Researcher: A tryptophan on a strand stands out in this mostly helical site on a Pseudomonas DUF4376 domain-containing protein.

The target is: MSVFLRVQNNIATREPIPDFLPREPESLVDLSWTPVELGVQDCAWWPEENIEGELGVNKKWGAEVLTVDAARKVVTVARKQVAMTTAEKAARDSAIAAEWAERIATRRWSAETSGTTFGGMAIDTDDRSKLLINGAALRADRSADYVLRWKTSQGFVDLTAEQVLAVADAVSEHVQLCFDREDALLGAVAEGSITAVMLEEGWPA

The starting minibinder is: MSRELRSAERLFFALMRVGRLDADQALAIVREFLGDRREFIRFARMLARYFRSRGDWKNYREVRKVLRRVE

A model of the two together, with the target as the first chain:
């Protein structure tokens, strides 16, 4: 969609086309045909041409530059590029790091709570299951004859005190591995090497 | 709206408000953050609706420009 800019004395400004003028581009390129009383004989409205390139690294957009191209009867438009300040760069990098850290923590929580296995048995690792397992491990520590009737997705099983302690160890190891992966990913954030694909890799099974 | 899209939204507006980036620059960073083309398109469409609803035509046009390249 074409935008028209006022040209007068080789200077372009953003001013609307007066209501008393026709809107045909051919009529606007040279207004010497208008009555002198309208005060626009030395004006024109020429189409805008955006020549703005891509923003450079650590740059931000500055003031708009309007340049009259009388040969082509257009006004070229481009914003200046100015360096980001140290504070602006720090704010950008901090915002990026904060959102990555939150996303990584969420992914770690999902992996942490998605279960693990022990001896071919699926073990739930949601917060409730972790609490129940830890409570059973305390009981198993006090009583070698303790037997836990444990509900799995495949039915109930009986776990000896020794097996309860081993399951608690497996759950603890699963959680530790999840946090180890989180720490590694936060390292990648700090190095600037983090990618979205990395969040789907490296979690314990 | 997904957790990832909410996070992308926070990042986008933080980049514009605190980082003083233009919408197209912020969207490039968000695209890398999301990684998935479909999620990015969903996000950009949501932003276009938001800017249109608020009458922010400058940012609306910037977002539509990015959308045309990826849709």

Modeller: Every structure and binding effect here is a prediction model's presumably reasonable guess, not a measurement.

Researcher: In binder helix 1, R3 rests against target T106, S7 hydrogen-bonds to target E99, and V18 touches target A91. Would R3E, S7A and V18E together be a step backward?

Modeller: Yes, predicted binding worsens. No reliable pose emerges, and no single swap can be blamed. The start remains our baseline, the best design so far.

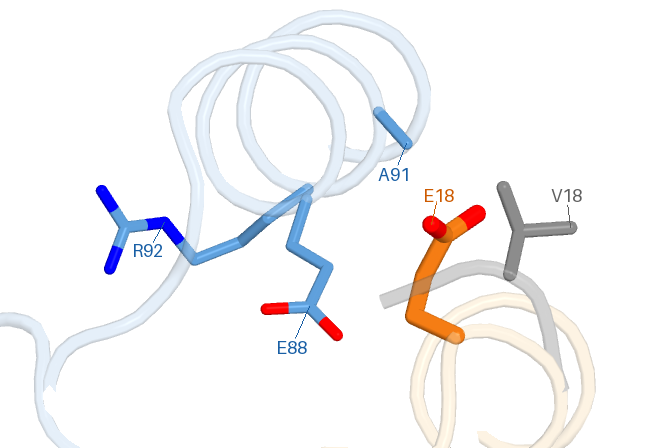
V18E is overlaid on the baseline pose, old side chain gray and new orange, with target E88, A91 and R92 blue. Here and below, any dashes link polar atoms that lie close in one sampled model; the discussion ignores those that don't recur across predictions.

Researcher: Binder L15 touches target R92, while loop residue D22 touches target W61 and salt-bridges target R79. Is combining S7N, L15V and D22M a gain in affinity?

Modeller: No, it reduces predicted affinity and leaves the pose uncertain. Losing the salt bridge may contribute.

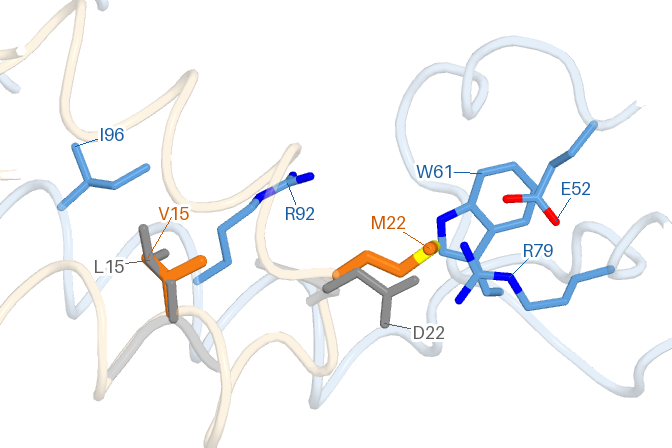
L15V and D22M are overlaid on the baseline pose near target W61, R79 and R92.

Researcher: Would ordering S7Y, D22E and K58E give me a better binder? K58, in binder helix 4, has no lasting target contact.

Modeller: Yes, a better binder is predicted, and all three enter the baseline. Y7 lies against target E102 and R103, hydrogen-bonding to T106 and the E102 backbone. Binder E22 keeps target W61 but loses R79. Binder E4 gains a salt bridge to target R103, and binder R10 now packs against target E99. The tyrosine's reach may help, but this step cannot assign credit.

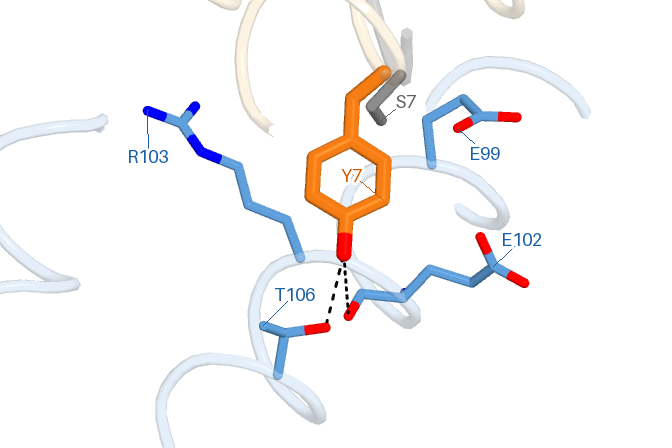
S7Y is shown with target E99, E102, R103 and T106.

Researcher: L11, in binder helix 1, nestles against target A95, I96 and E99. After L11Y, how well does it bind?

Modeller: Far less well, the prediction says, with no dependable pose. The space probably suits leucine better than a bulky ring.

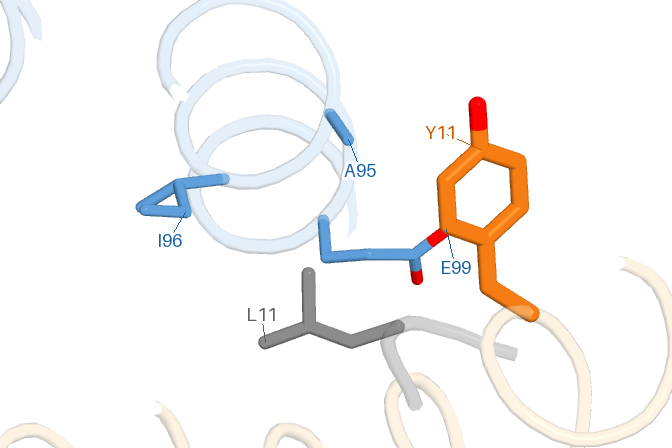
L11Y is overlaid on the baseline pose beside target A95, I96 and E99.

Researcher: D24, in binder helix 2, hydrogen-bonds to target W61. Would D24Y set us back?

Modeller: Yes, modelled binding worsens sharply, and the placement becomes uncertain. Tyrosine may be unable to reproduce the short acid's hydrogen bond.

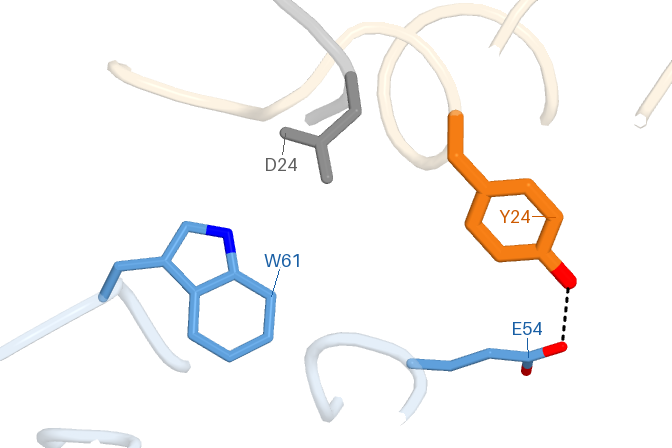
D24Y is shown with target E54 and W61.

Researcher: R10, in binder helix 1, salt-bridges target E99 and E102. Is R10N a gain-of-affinity swap?

Modeller: No, it greatly reduces predicted affinity, leaving no trustworthy pose. Short, neutral asparagine presumably cannot replace a positive charge spanning both acids.

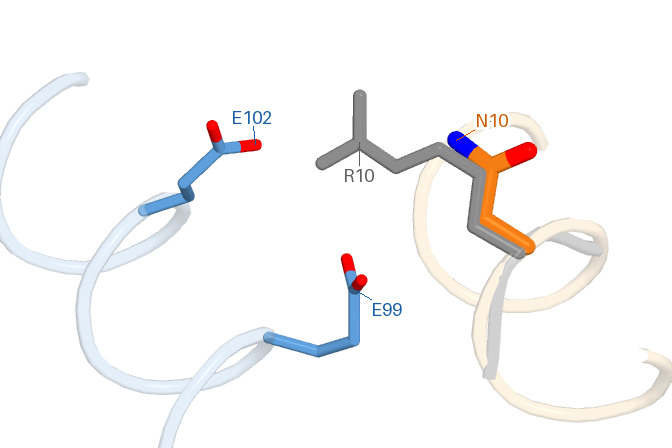
R10N is overlaid on the baseline pose near target E99 and E102.

Researcher: Back at binder D24, the partner of target W61, would ordering D24W give me a better binder?

Modeller: No, a far worse one is expected, again without a clear pose. Both aromatics fare badly, suggesting that small size, negative charge or both matter here.

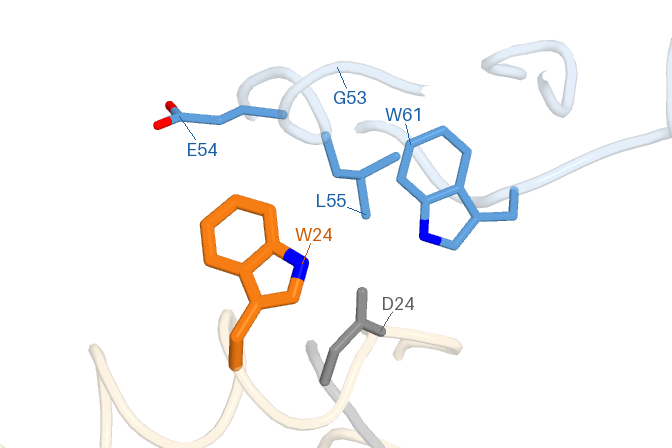
D24W is shown with target G53, E54, L55 and W61.

Researcher: In binder helix 2, Q25 touches target L55 and hydrogen-bonds to the K59 backbone. Binder I29 meets target R92 and I96, and binder F33 meets target E99, W100 and R103. How is binding after Q25H, I29D and F33V?

Modeller: Much weaker in the prediction, with the pose unresolved. Putting a charge at 29 and shrinking 33 could both cost hydrophobic packing, though neither is tested alone.

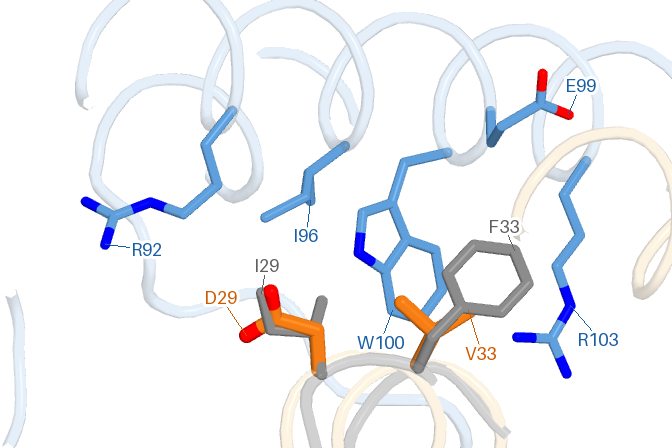
F33V and I29D are overlaid on the baseline pose near target R92, I96, W100 and R103.

Researcher: Would Q25E alone, changing that contact with target L55 and K59, be a step backward?

Modeller: No, a predicted step forward, and it joins the baseline. E25 sits against target K60 and W61 and hydrogen-bonds to the W61 backbone, while binder D24 gains a salt bridge to target R79. An acid plausibly suits these positively charged strands.

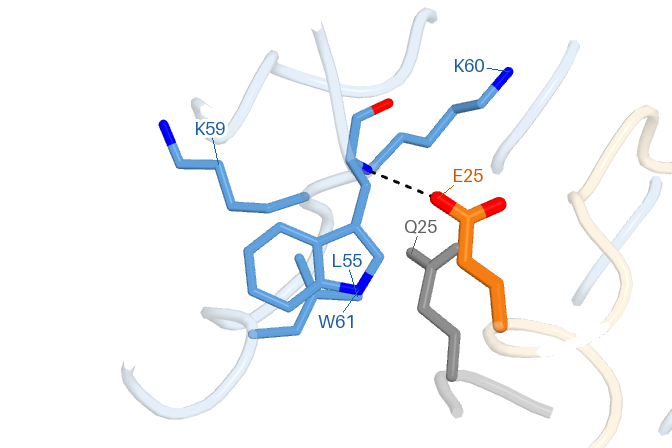
Q25E is shown with target L55, K59, K60 and W61.

Researcher: Binder Y7 contacts target E102, R103 and T106. Is the reversal Y7S a gain in affinity?

Modeller: No, computed affinity falls. Serine regains its hydrogen bond to target E99 but loses the tyrosine's contacts. This isolates position 7 and supports a contribution from Y7 itself.

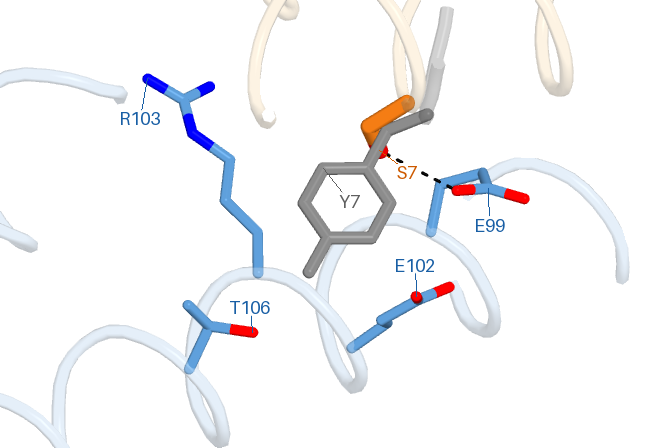
Y7S is shown with target E99, E102, R103 and T106.

Researcher: Would replacing that same tyrosine with arginine, Y7R, give me a better binder?

Modeller: No, a far worse one is predicted. Yet R7 salt-bridges target E102, touches R103 and hydrogen-bonds to T106, so the local contacts hardly explain it. Repulsion might contribute: R7 lies beside target R103, and binder K65 now approaches target R79.

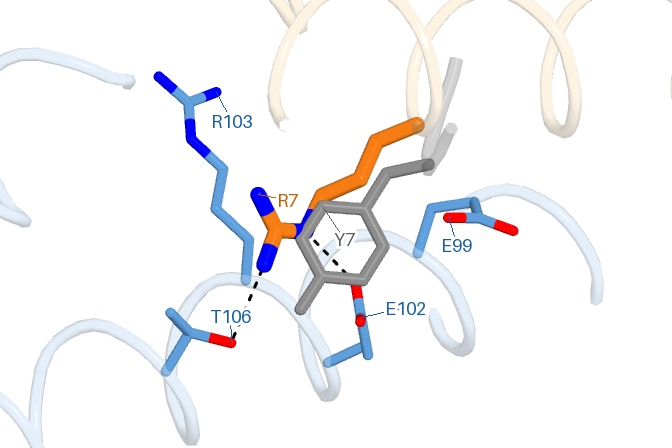
Y7R is shown with target E99, E102, R103 and T106.

Researcher: L34, in binder helix 2, only grazes target R103 and A196. After L34I, how well does it bind?

Modeller: Expect much weaker binding, with no settled pose. Such faint contacts don't explain that. Isoleucine branches near the backbone and might disturb the binder's own packing.

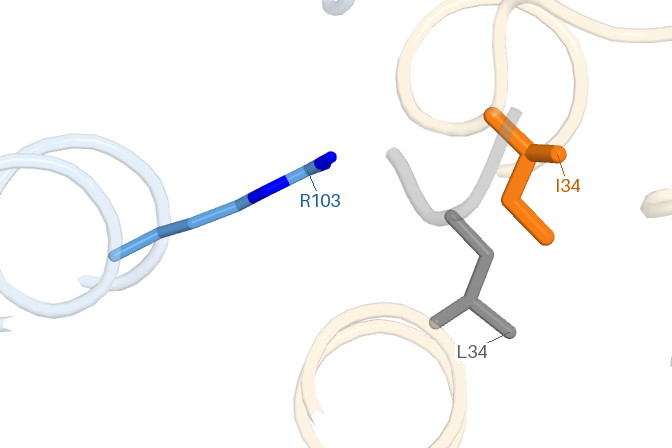
L34I is shown with target R103.

Researcher: Binder V18 leans on target A91. Would V18E by itself be a setback?

Modeller: Yes, predicted binding worsens greatly. E18 only brushes A91, suggesting that a flexible acid is a poor substitute for a compact hydrophobic contact.

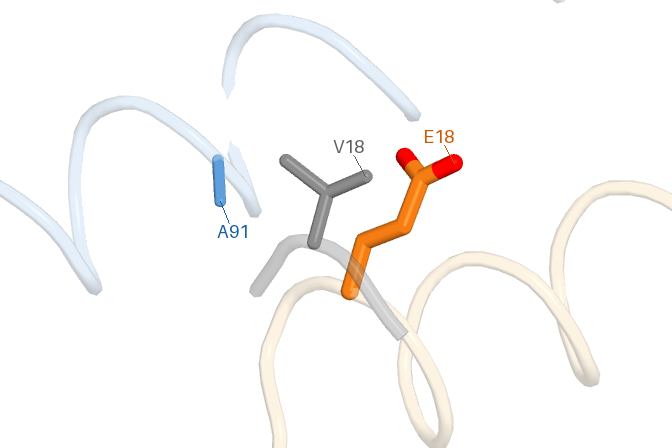
V18E is shown with target A91.

Researcher: Binder L15 and I29 share target R92, I29 also meets target I96, and binder L34 makes only glancing contact. Do L15I, I29L and L34A together raise affinity?

Modeller: No, modelled affinity drops steeply, and no convincing pose remains. All three stay hydrophobic, so shape and size probably matter, though their effects can't be separated.

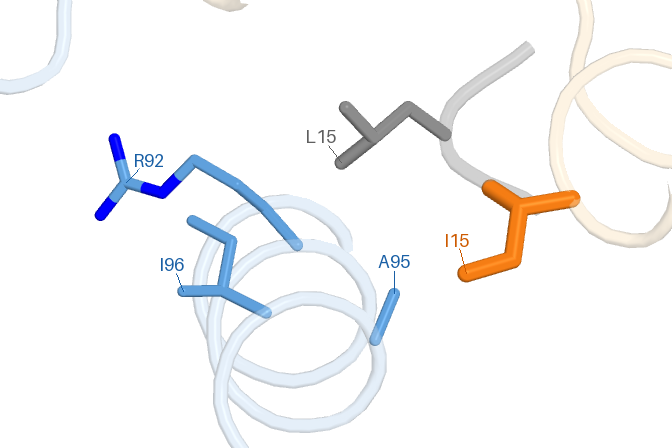
L15I is overlaid on the baseline pose beside target R92, A95 and I96.

Researcher: G19, in binder helix 1, scarcely reaches target E88 and A91. Would ordering G19V give me a better binder?

Modeller: Yes, a better one is predicted, and it becomes the baseline. V19 fits against target E88, A91 and R92, probably filling space that glycine leaves empty.

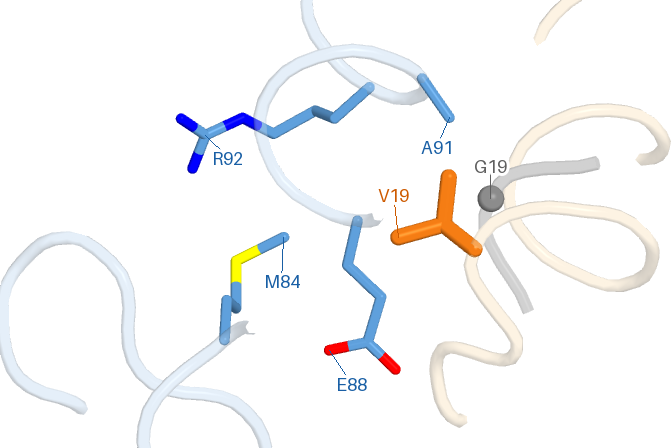
G19V is shown with target M84, E88, A91 and R92.

Researcher: Which design ranks best overall?

Modeller: The one carrying S7Y, G19V, D22E, Q25E and K58E. It is predicted to bind far better than the start, with a confidently modelled interface.

Its sequence is: MSRELRYAERLFFALMRVVRLEADEALAIVREFLGDRREFIRFARMLARYFRSRGDWENYREVRKVLRRVE

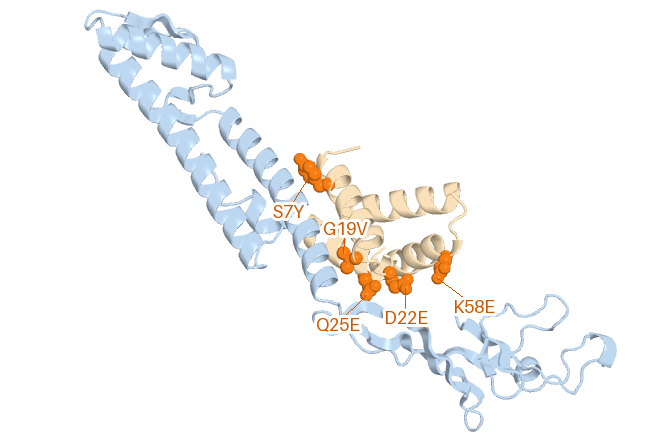
The whole complex shows the target in pale blue and the binder in pale orange, with side chains that differ from the start as orange spheres.

Researcher: What does this target want from a binder?

Modeller: The predictions favor hydrophobic packing from binder L11, L15, V19, I29 and F33 along the target's helical stretch from E88 to R103, although 15, 29 and 33 are only changed in combinations. They favor binder Y7 reaching target T106, with complementary charges nearby: binder R10 against target E99 and E102, and binder E4 against target R103. At the strands they favor acids, binder D24 for target R79 and binder E25 for target K60 and W61.

They disfavor aromatics at binder position 24, tyrosine at 11, arginine or serine at 7, asparagine at 10 and glutamate at 18. Even at 34, which hardly meets the target, they prefer leucine to isoleucine.